# Fitting a helical minibinder to proteasome assembly chaperone 4

The surface covered by the binder lay mainly across the strands and loops of proteasome assembly chaperone 4 from sucking lice (Anoplura), where aromatic and aliphatic side chains mingled with charged ones.

Target sequence: MDFNKEEIKINPSTIGVYTFTTNVAERQIKFEVLKFKDSIFVWIGEKHMRVFNDLSLSTLFPKTMEPIGTKIMGDQTNLTSSNIANKLSKKLSKPVYVSFNLVDDRLTVAVVNSKLAEEIKNNPQFF

Starting binder, 76 residues: SRKEKIFKVMEKMIKKIEKDKGFLSKKRLKKIYEKYDEAKKTGNYEAIIGFLIQVLIKKKSEEYLEMFLKELSKIN

Predicted complex (target, then binder):
Amino acid sequence: MDFNKEEIKINPSTIGVYTFTTNVAERQIKFEVLKFKDSIFVWIGEKHMRVFNDLSLSTLFPKTMEPIGTKIMGDQTNLTSSNIANKLSKKLSKPVYVSFNLVDDRLTVAVVNSKLAEEIKNNPQFF
Amino acid sequence: SRKEKIFKVMEKMIKKIEKDKGFLSKKRLKKIYEKYDEAKKTGNYEAIIGFLIQVLIKKKSEEYLEMFLKELSKIN
């Protein structure tokens, strides 16, 4: 049981945020997952730099279950968060919001996708 | 414009939170309005969106956060 009690516990009666990290070279990548009733929200960024410069939503077509991503905020020509959201939405069979706030290079995106898949496999109750 | 629609969604959200007595202290709500007004003057809506999302995560209010995200997603 977590004792620390005092300031760490800003959590009211709602479910907490699922947090995990991974590394790309010397940079620490942080993930925060909130599970809503019928969807999830995933924030992805550097552990010590809390920014929200990007947001995409992926939803599934009801009959085909094919994902379609929509950029809500950020650079409309950058499809990284939409692509991540599409992959997650298809895997989880639910709508997914993704905020991707990292340098958009192939290694970083590959590590992010790999870590998400690992966490969904090992800790599915938070997705 | 898209910017104007974003600020309208934010104002609607802030007013809804304000009507929910006890959810935020008067001091924190005043800070949100100050940042909203500053963002409106500068046009930097992404900073205030990020700030509001962080507040809602800290308060663990999945209902308000989901509502805010849904409204933002409707803006084309």

Initially, binder helix 3 rested on target Phe52 and Met73, while helix 4 covered target Phe36, Phe41, Leu55, Ile72 and Tyr97. Every structure, and every verdict on binding, was computed rather than measured. Each variant was made from the working design, the best binder so far, and compared with it. Mutations were carried forward only where stated.

## Helix 3 and the binder's periphery

Glutamate in place of both Lys27 and Lys58 left predicted binding about the same. Position 27, in helix 2, made no lasting contact with either side chain, and position 58, in helix 3, lost only a glancing touch on target Ile10. Binder Lys60 settled against target Thr14 without evident benefit.

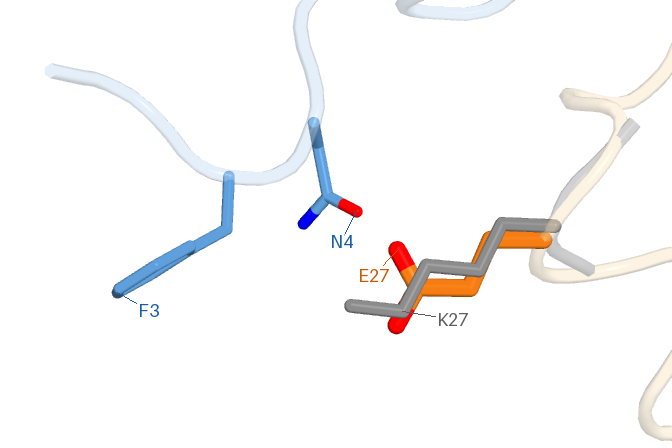
Glutamate (orange) in place of Lys27 (gray), near target Phe3 and Asn4 (blue), with the old binder laid onto the new pose. Only one of the repeated predictions is pictured each time, with dashes for its possible hydrogen bonds; the text goes by what most predictions agree on, which may be fewer bonds.

Glutamate in place of Phe51, with alanine in place of Ile53, was predicted to improve binding. The smaller Ala53 still lay against target Phe52, while position 51 remained out of steady contact. Binder Ile49 now reached target Phe52, and binder Leu65 reached target Phe41. Less bulk may have let the helices settle, although neither mutation was tested alone. Both entered the working design.

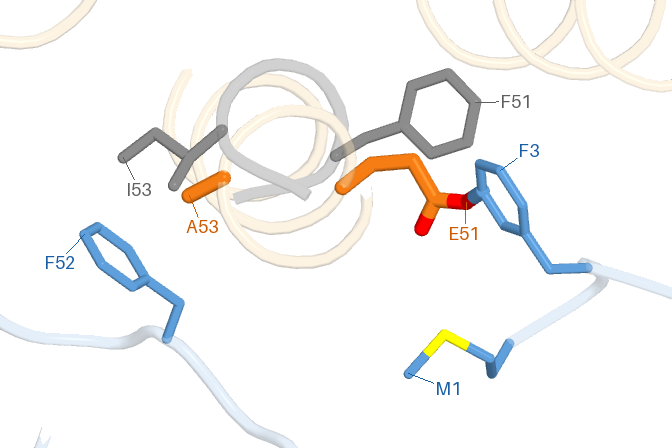
Alanine in place of Ile53 and glutamate in place of Phe51, with target Met1, Phe3 and Phe52.

With leucine in place of Gln54, predicted binding was much stronger. The glutamine had only grazed target Arg50, Val51 and Phe52, whereas leucine packed against all three. Covering this loop with a nonpolar side chain probably outweighed the loss of binder Ile49's contact with target Phe52 and binder Leu65's with target Leu34. Leu54 was kept.

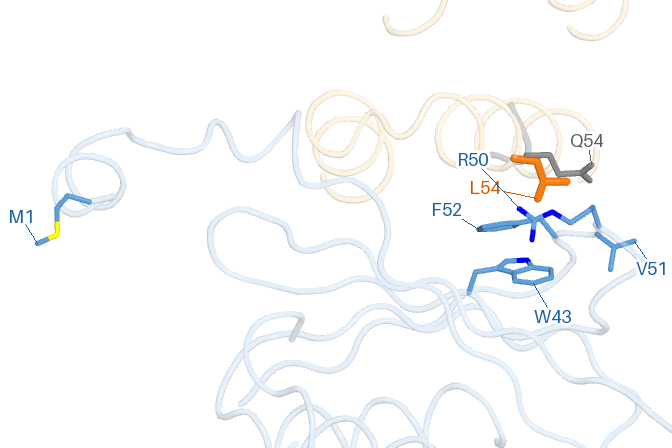
Leucine in place of Gln54, beside target Trp43, Arg50, Val51 and Phe52.

Serine in place of Asn76 made little difference to predicted binding. Neither side chain at the binder's C terminus engaged the target consistently.

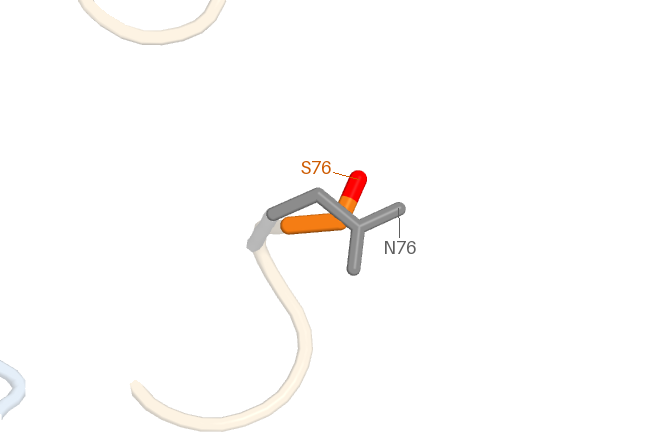
Serine in place of Asn76, with no target residue near enough to draw.

## The aromatic face and its borders

Serine in place of Ile57, lysine in place of Glu62 and glutamine in place of Leu69 were together predicted to impair binding severely. From helix 3, Ile57 had covered target Glu32, Phe41, Trp43 and Phe52. From helix 4, Glu62 had met target Phe36, and Leu69 target Phe36, Phe41, Leu55 and Tyr97. The variant could not be placed reliably, plausibly because polar groups now faced aromatic rings.

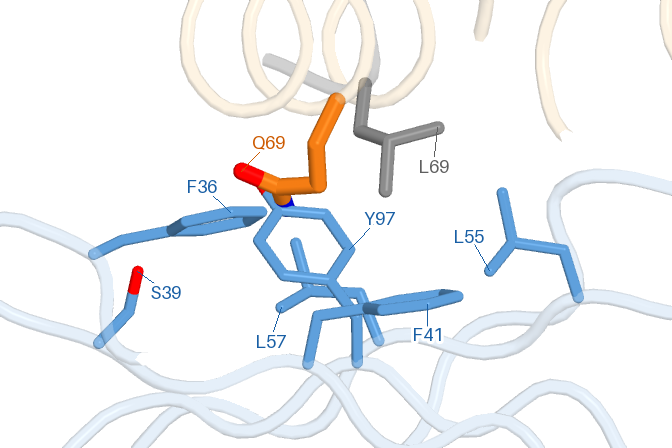
Glutamine in place of Leu69, overlaid on the earlier pose near target Phe36, Phe41, Leu55 and Tyr97.

Asparagine in place of Leu65, arginine in place of Glu66 and leucine in place of Ser73 made predicted binding far weaker. Leu65 had rested on target Phe36 and Phe41, while Glu66 had met target Phe36 and hydrogen-bonded to the backbone of target Lys37. Ser73 had been marginal. No dependable complex emerged, perhaps because helix 4 lost both a hydrophobic side chain and a hydrogen-bond acceptor.

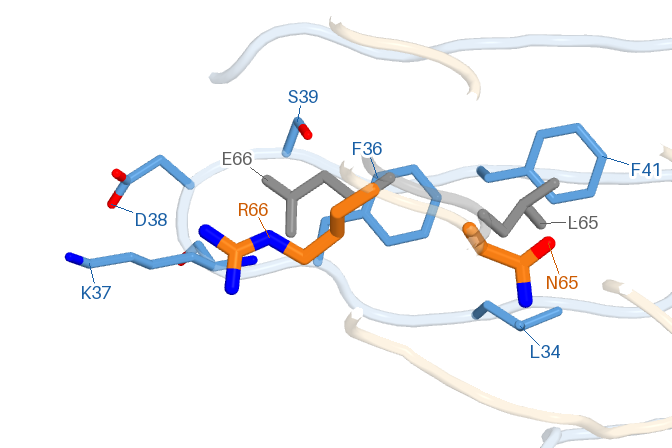
Asparagine in place of Leu65 and arginine in place of Glu66, overlaid on the earlier pose near target Phe36, Lys37 and Phe41.

Methionine in place of Leu54 was predicted to impair binding. It retained the contacts with target Arg50, Val51 and Phe52 and added target Trp43, so lost contacts were no explanation. Branched, less flexible leucine may simply have fitted better.

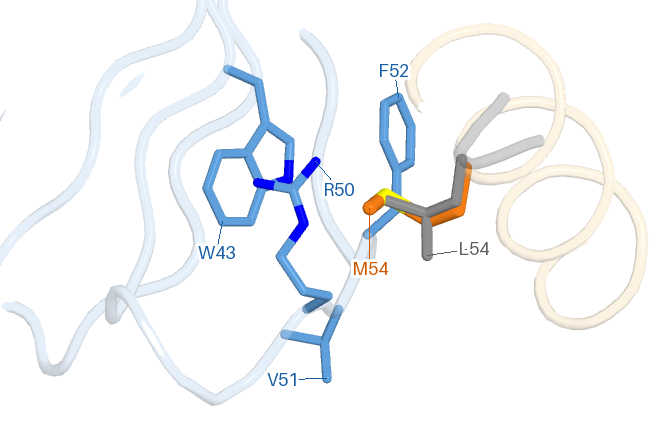
Methionine in place of Leu54, with target Trp43, Arg50, Val51 and Phe52.

With isoleucine in place of Lys60 and alanine in place of Leu72, predicted binding fell sharply. Lys60, in the loop between helices 3 and 4, had leaned on target Val17, and binder Leu72 had only brushed target Ile72. These modest contacts did not explain why the variant's placement became uncertain, though the binder's own fold may have suffered.

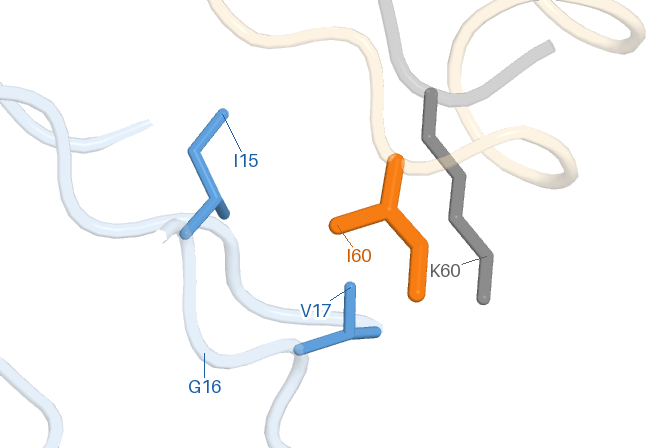
Isoleucine in place of Lys60, near target Ile15, Gly16 and Val17.

## The acidic positions on helices 3 and 4

Histidine in place of Glu46, with alanine in place of both Glu62 and Glu66, weakened predicted binding. His46 still touched target Met73, and both alanines touched target Phe36. However, the hydrogen bonds from Glu46 and Glu66 to the backbones of target Gly74 and Lys37, respectively, disappeared, which may explain the decline.

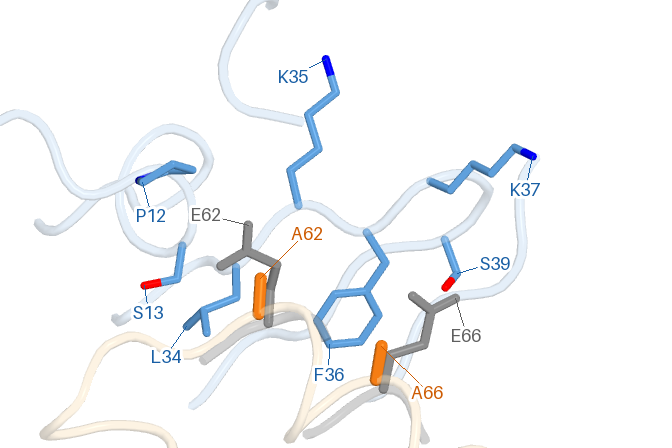
Alanine in place of Glu62 and Glu66, near target Leu34, Phe36 and Lys37.

Glutamate in place of Lys58, proline in place of Glu62 and alanine in place of Ser73 strengthened predicted binding. Position 58, previously unengaged, formed a salt bridge with target Arg50, as did binder Glu51, although binder Arg28 brought a like charge nearby. Pro62, at the start of helix 4 where proline is readily accommodated, added target Val17 and Leu34 to the existing Phe36 contact. Position 73 stayed marginal. Charge pairing and broader packing may both have helped, and all three mutations were kept.

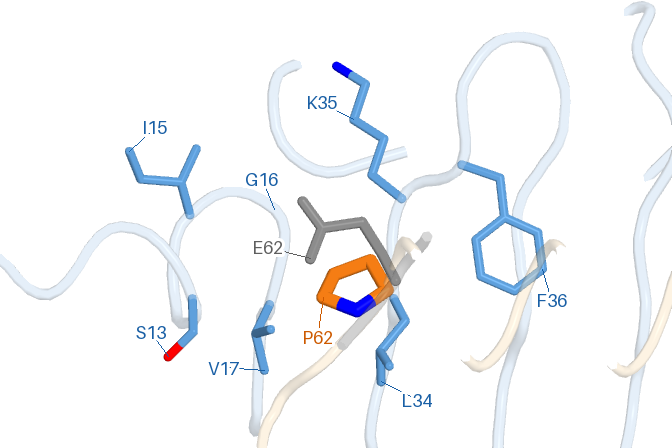
Proline in place of Glu62, with target Val17, Leu34 and Phe36.

Methionine in place of Ile6, aspartate in place of Glu66 and serine in place of Asn76 roughly preserved predicted binding. Ser76 gained contact with target Ile72, which Met6 in helix 1 just reached. Asp66 stayed on target Phe36 but lost the backbone hydrogen bond and approached the like-charged target Asp38.

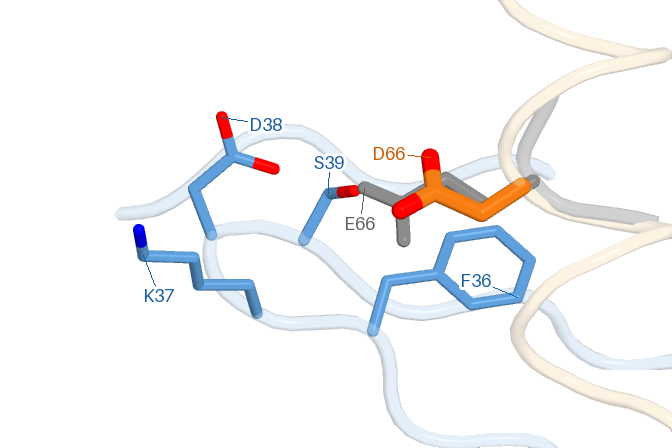
Aspartate in place of Glu66, near target Phe36, Lys37 and Asp38.

A variant with aspartate in place of Arg28, valine in place of Glu46 and phenylalanine in place of Ala53 had weaker predicted binding. Position 28 no longer set a positive charge beside target Arg50, and Phe53 added target Leu55 to its contacts. Losses apparently outweighed these changes: position 46 released target Met73 and Gly74, Pro62 left target Val17 and Leu34, and Glu66 lost its hydrogen bond.

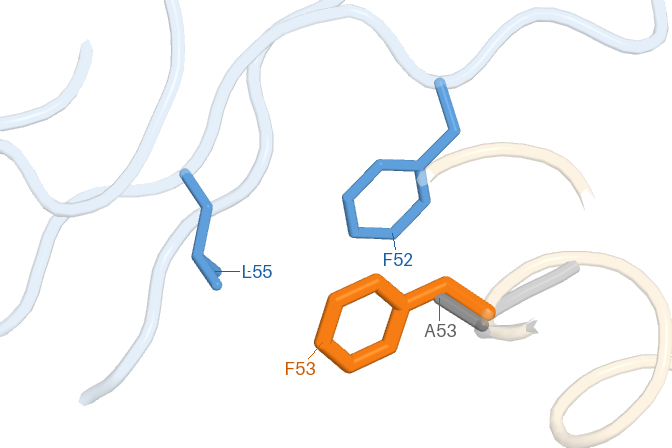
Phenylalanine in place of Ala53, with target Phe52 and Leu55.

## The target loops around Arg50 and Phe36

Arginine in place of Glu51, aspartate in place of Val55 and tyrosine in place of Leu69 were predicted to impair binding greatly. Glu51 had paired with target Arg50, which Val55 skimmed, and Leu69 had nestled among target Phe36, Phe41 and Tyr97. Charge reversal or crowding could have been responsible, but no trustworthy pose was available to distinguish them.

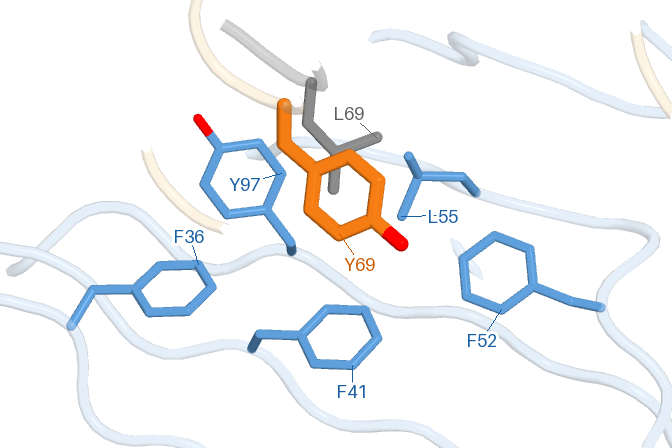
Tyrosine in place of Leu69, among target Phe36, Phe41 and Tyr97.

With aspartate in place of Leu54 and tyrosine in place of Glu66, predicted binding was much weaker, and the binder's position was unresolved. A charge replaced the nonpolar group covering target Arg50, Val51 and Phe52, and was probably costly to bury. The carboxylate that had bonded to target Lys37 was also gone.

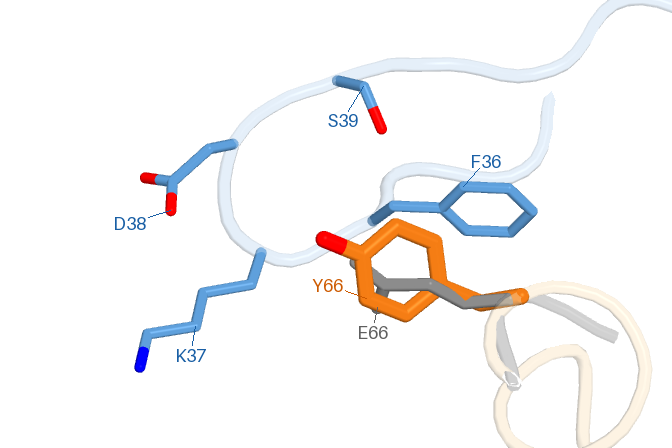
Tyrosine in place of Glu66, overlaid on the earlier pose near target Phe36 and Lys37.

Glutamate in place of Asp37 and aspartate in place of Glu66 left predicted binding essentially unchanged. Binder position 37, in helix 2, stayed unengaged. Asp66 again touched target Phe36 and neared target Asp38 without the backbone hydrogen bond, suggesting that this bond was dispensable.

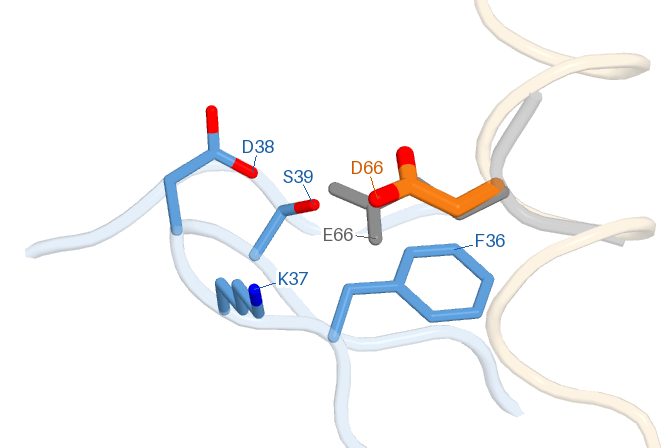
Aspartate in place of Glu66, beside target Phe36, Asp38 and Ser39.

Asparagine in place of Glu51 was predicted to impair binding. The neutral amide lost the salt bridge to target Arg50, and binder Glu58 lost its hold on that arginine too. The two glutamates therefore seemed to secure it jointly.

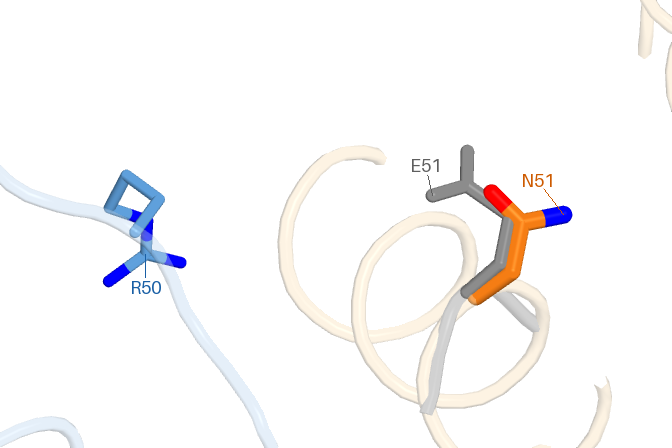
Asparagine in place of Glu51, with target Arg50.

## The edge at target Ile72 and Met73

With lysine in place of Arg28, aspartate in place of Glu66 and leucine in place of Ala73, predicted binding held about steady. Lys28 remained near target Arg50, and Asp66 retained only the packing on target Phe36. Leu73 pressed against target Leu57, Ile72 and Tyr97, which alanine had scarcely reached, but binder Arg2 lost its hydrogen bond to the backbone of target Ile72. Gains and losses may have cancelled.

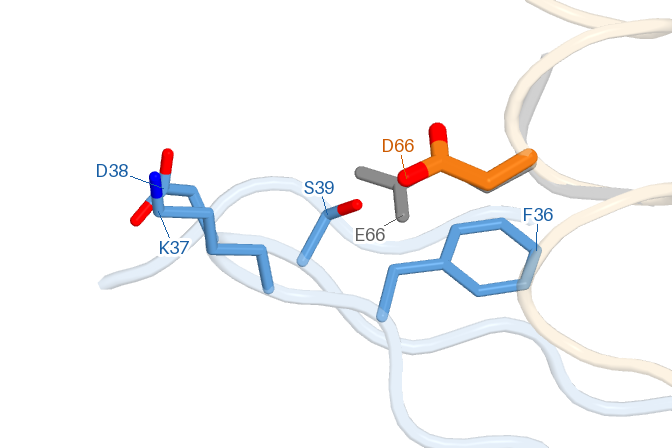
Aspartate in place of Glu66, alongside target Phe36 through Ser39.

Methionine in place of Glu46 and isoleucine in place of Glu66 greatly weakened predicted binding. Packing on target Met73 and Phe36 survived, and Ile66 even reached target Tyr97. Both backbone hydrogen bonds vanished, however, and binder Pro62 left target Val17. Nonpolar groups may have been poor neighbours for these backbone segments.

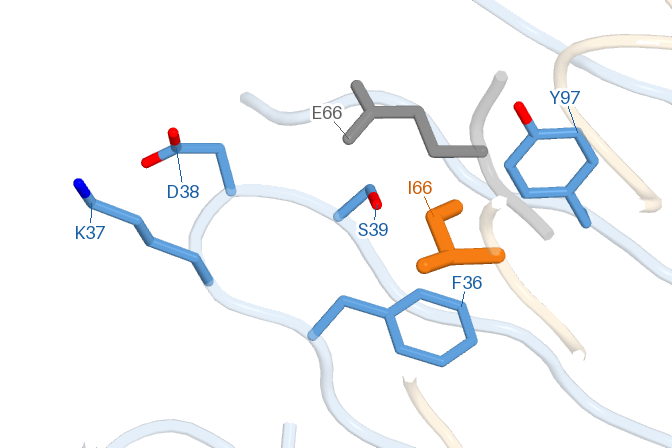
Isoleucine in place of Glu66, near target Phe36, Lys37 and Tyr97.

Isoleucine in place of Gly50 gave weaker predicted binding. It packed from helix 3 against target Phe52 and Met73, which glycine had hardly touched. Binder Lys60 gained a salt bridge to target Glu32, but binder Ile57 left that residue, and binder Glu46 and Glu66 lost their backbone hydrogen bonds. The added bulk probably shifted the binder.

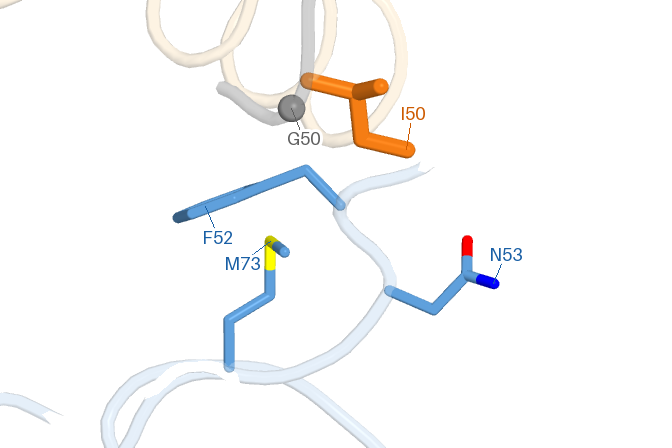
Isoleucine in place of Gly50, with target Phe52, Asn53 and Met73.

## The whole interface

The best design carried Glu51, Ala53, Leu54, Glu58, Pro62 and Ala73. Its interface was modelled with confidence, and its predicted binding was much stronger than that of the starting binder.

Final sequence: SRKEKIFKVMEKMIKKIEKDKGFLSKKRLKKIYEKYDEAKKTGNYEAIIGELALVLIEKKSPEYLEMFLKELAKIN

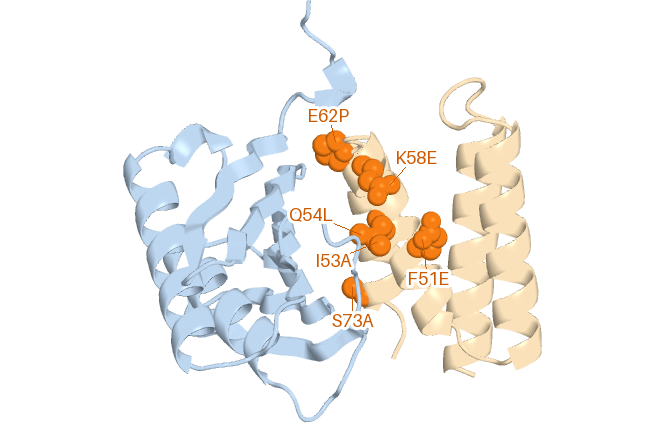
The final complex, with the target pale blue, the binder pale orange and the mutated side chains as orange spheres.

The predictions favored aliphatic side chains over the target's aromatic face. The clearest case was binder Leu54, which outperformed glutamine and methionine. Binder Ile57, Pro62, Leu65 and Leu69 completed this packing, although they were changed only in combinations. Around that core, the predictions favored glutamates at binder positions 51 and 58 for target Arg50, glutamate at 46 for the backbone of target Gly74, and either acidic residue at 66.

They disfavored bulk at binder position 50 and loss of the charge at 51. Combinations that put polar groups in the core, stripped the acids from 46 and 66, or replaced binder Lys60 and Leu72 also fared poorly. Extra packing was no guarantee of stronger predicted binding, especially when it came at the expense of existing contacts.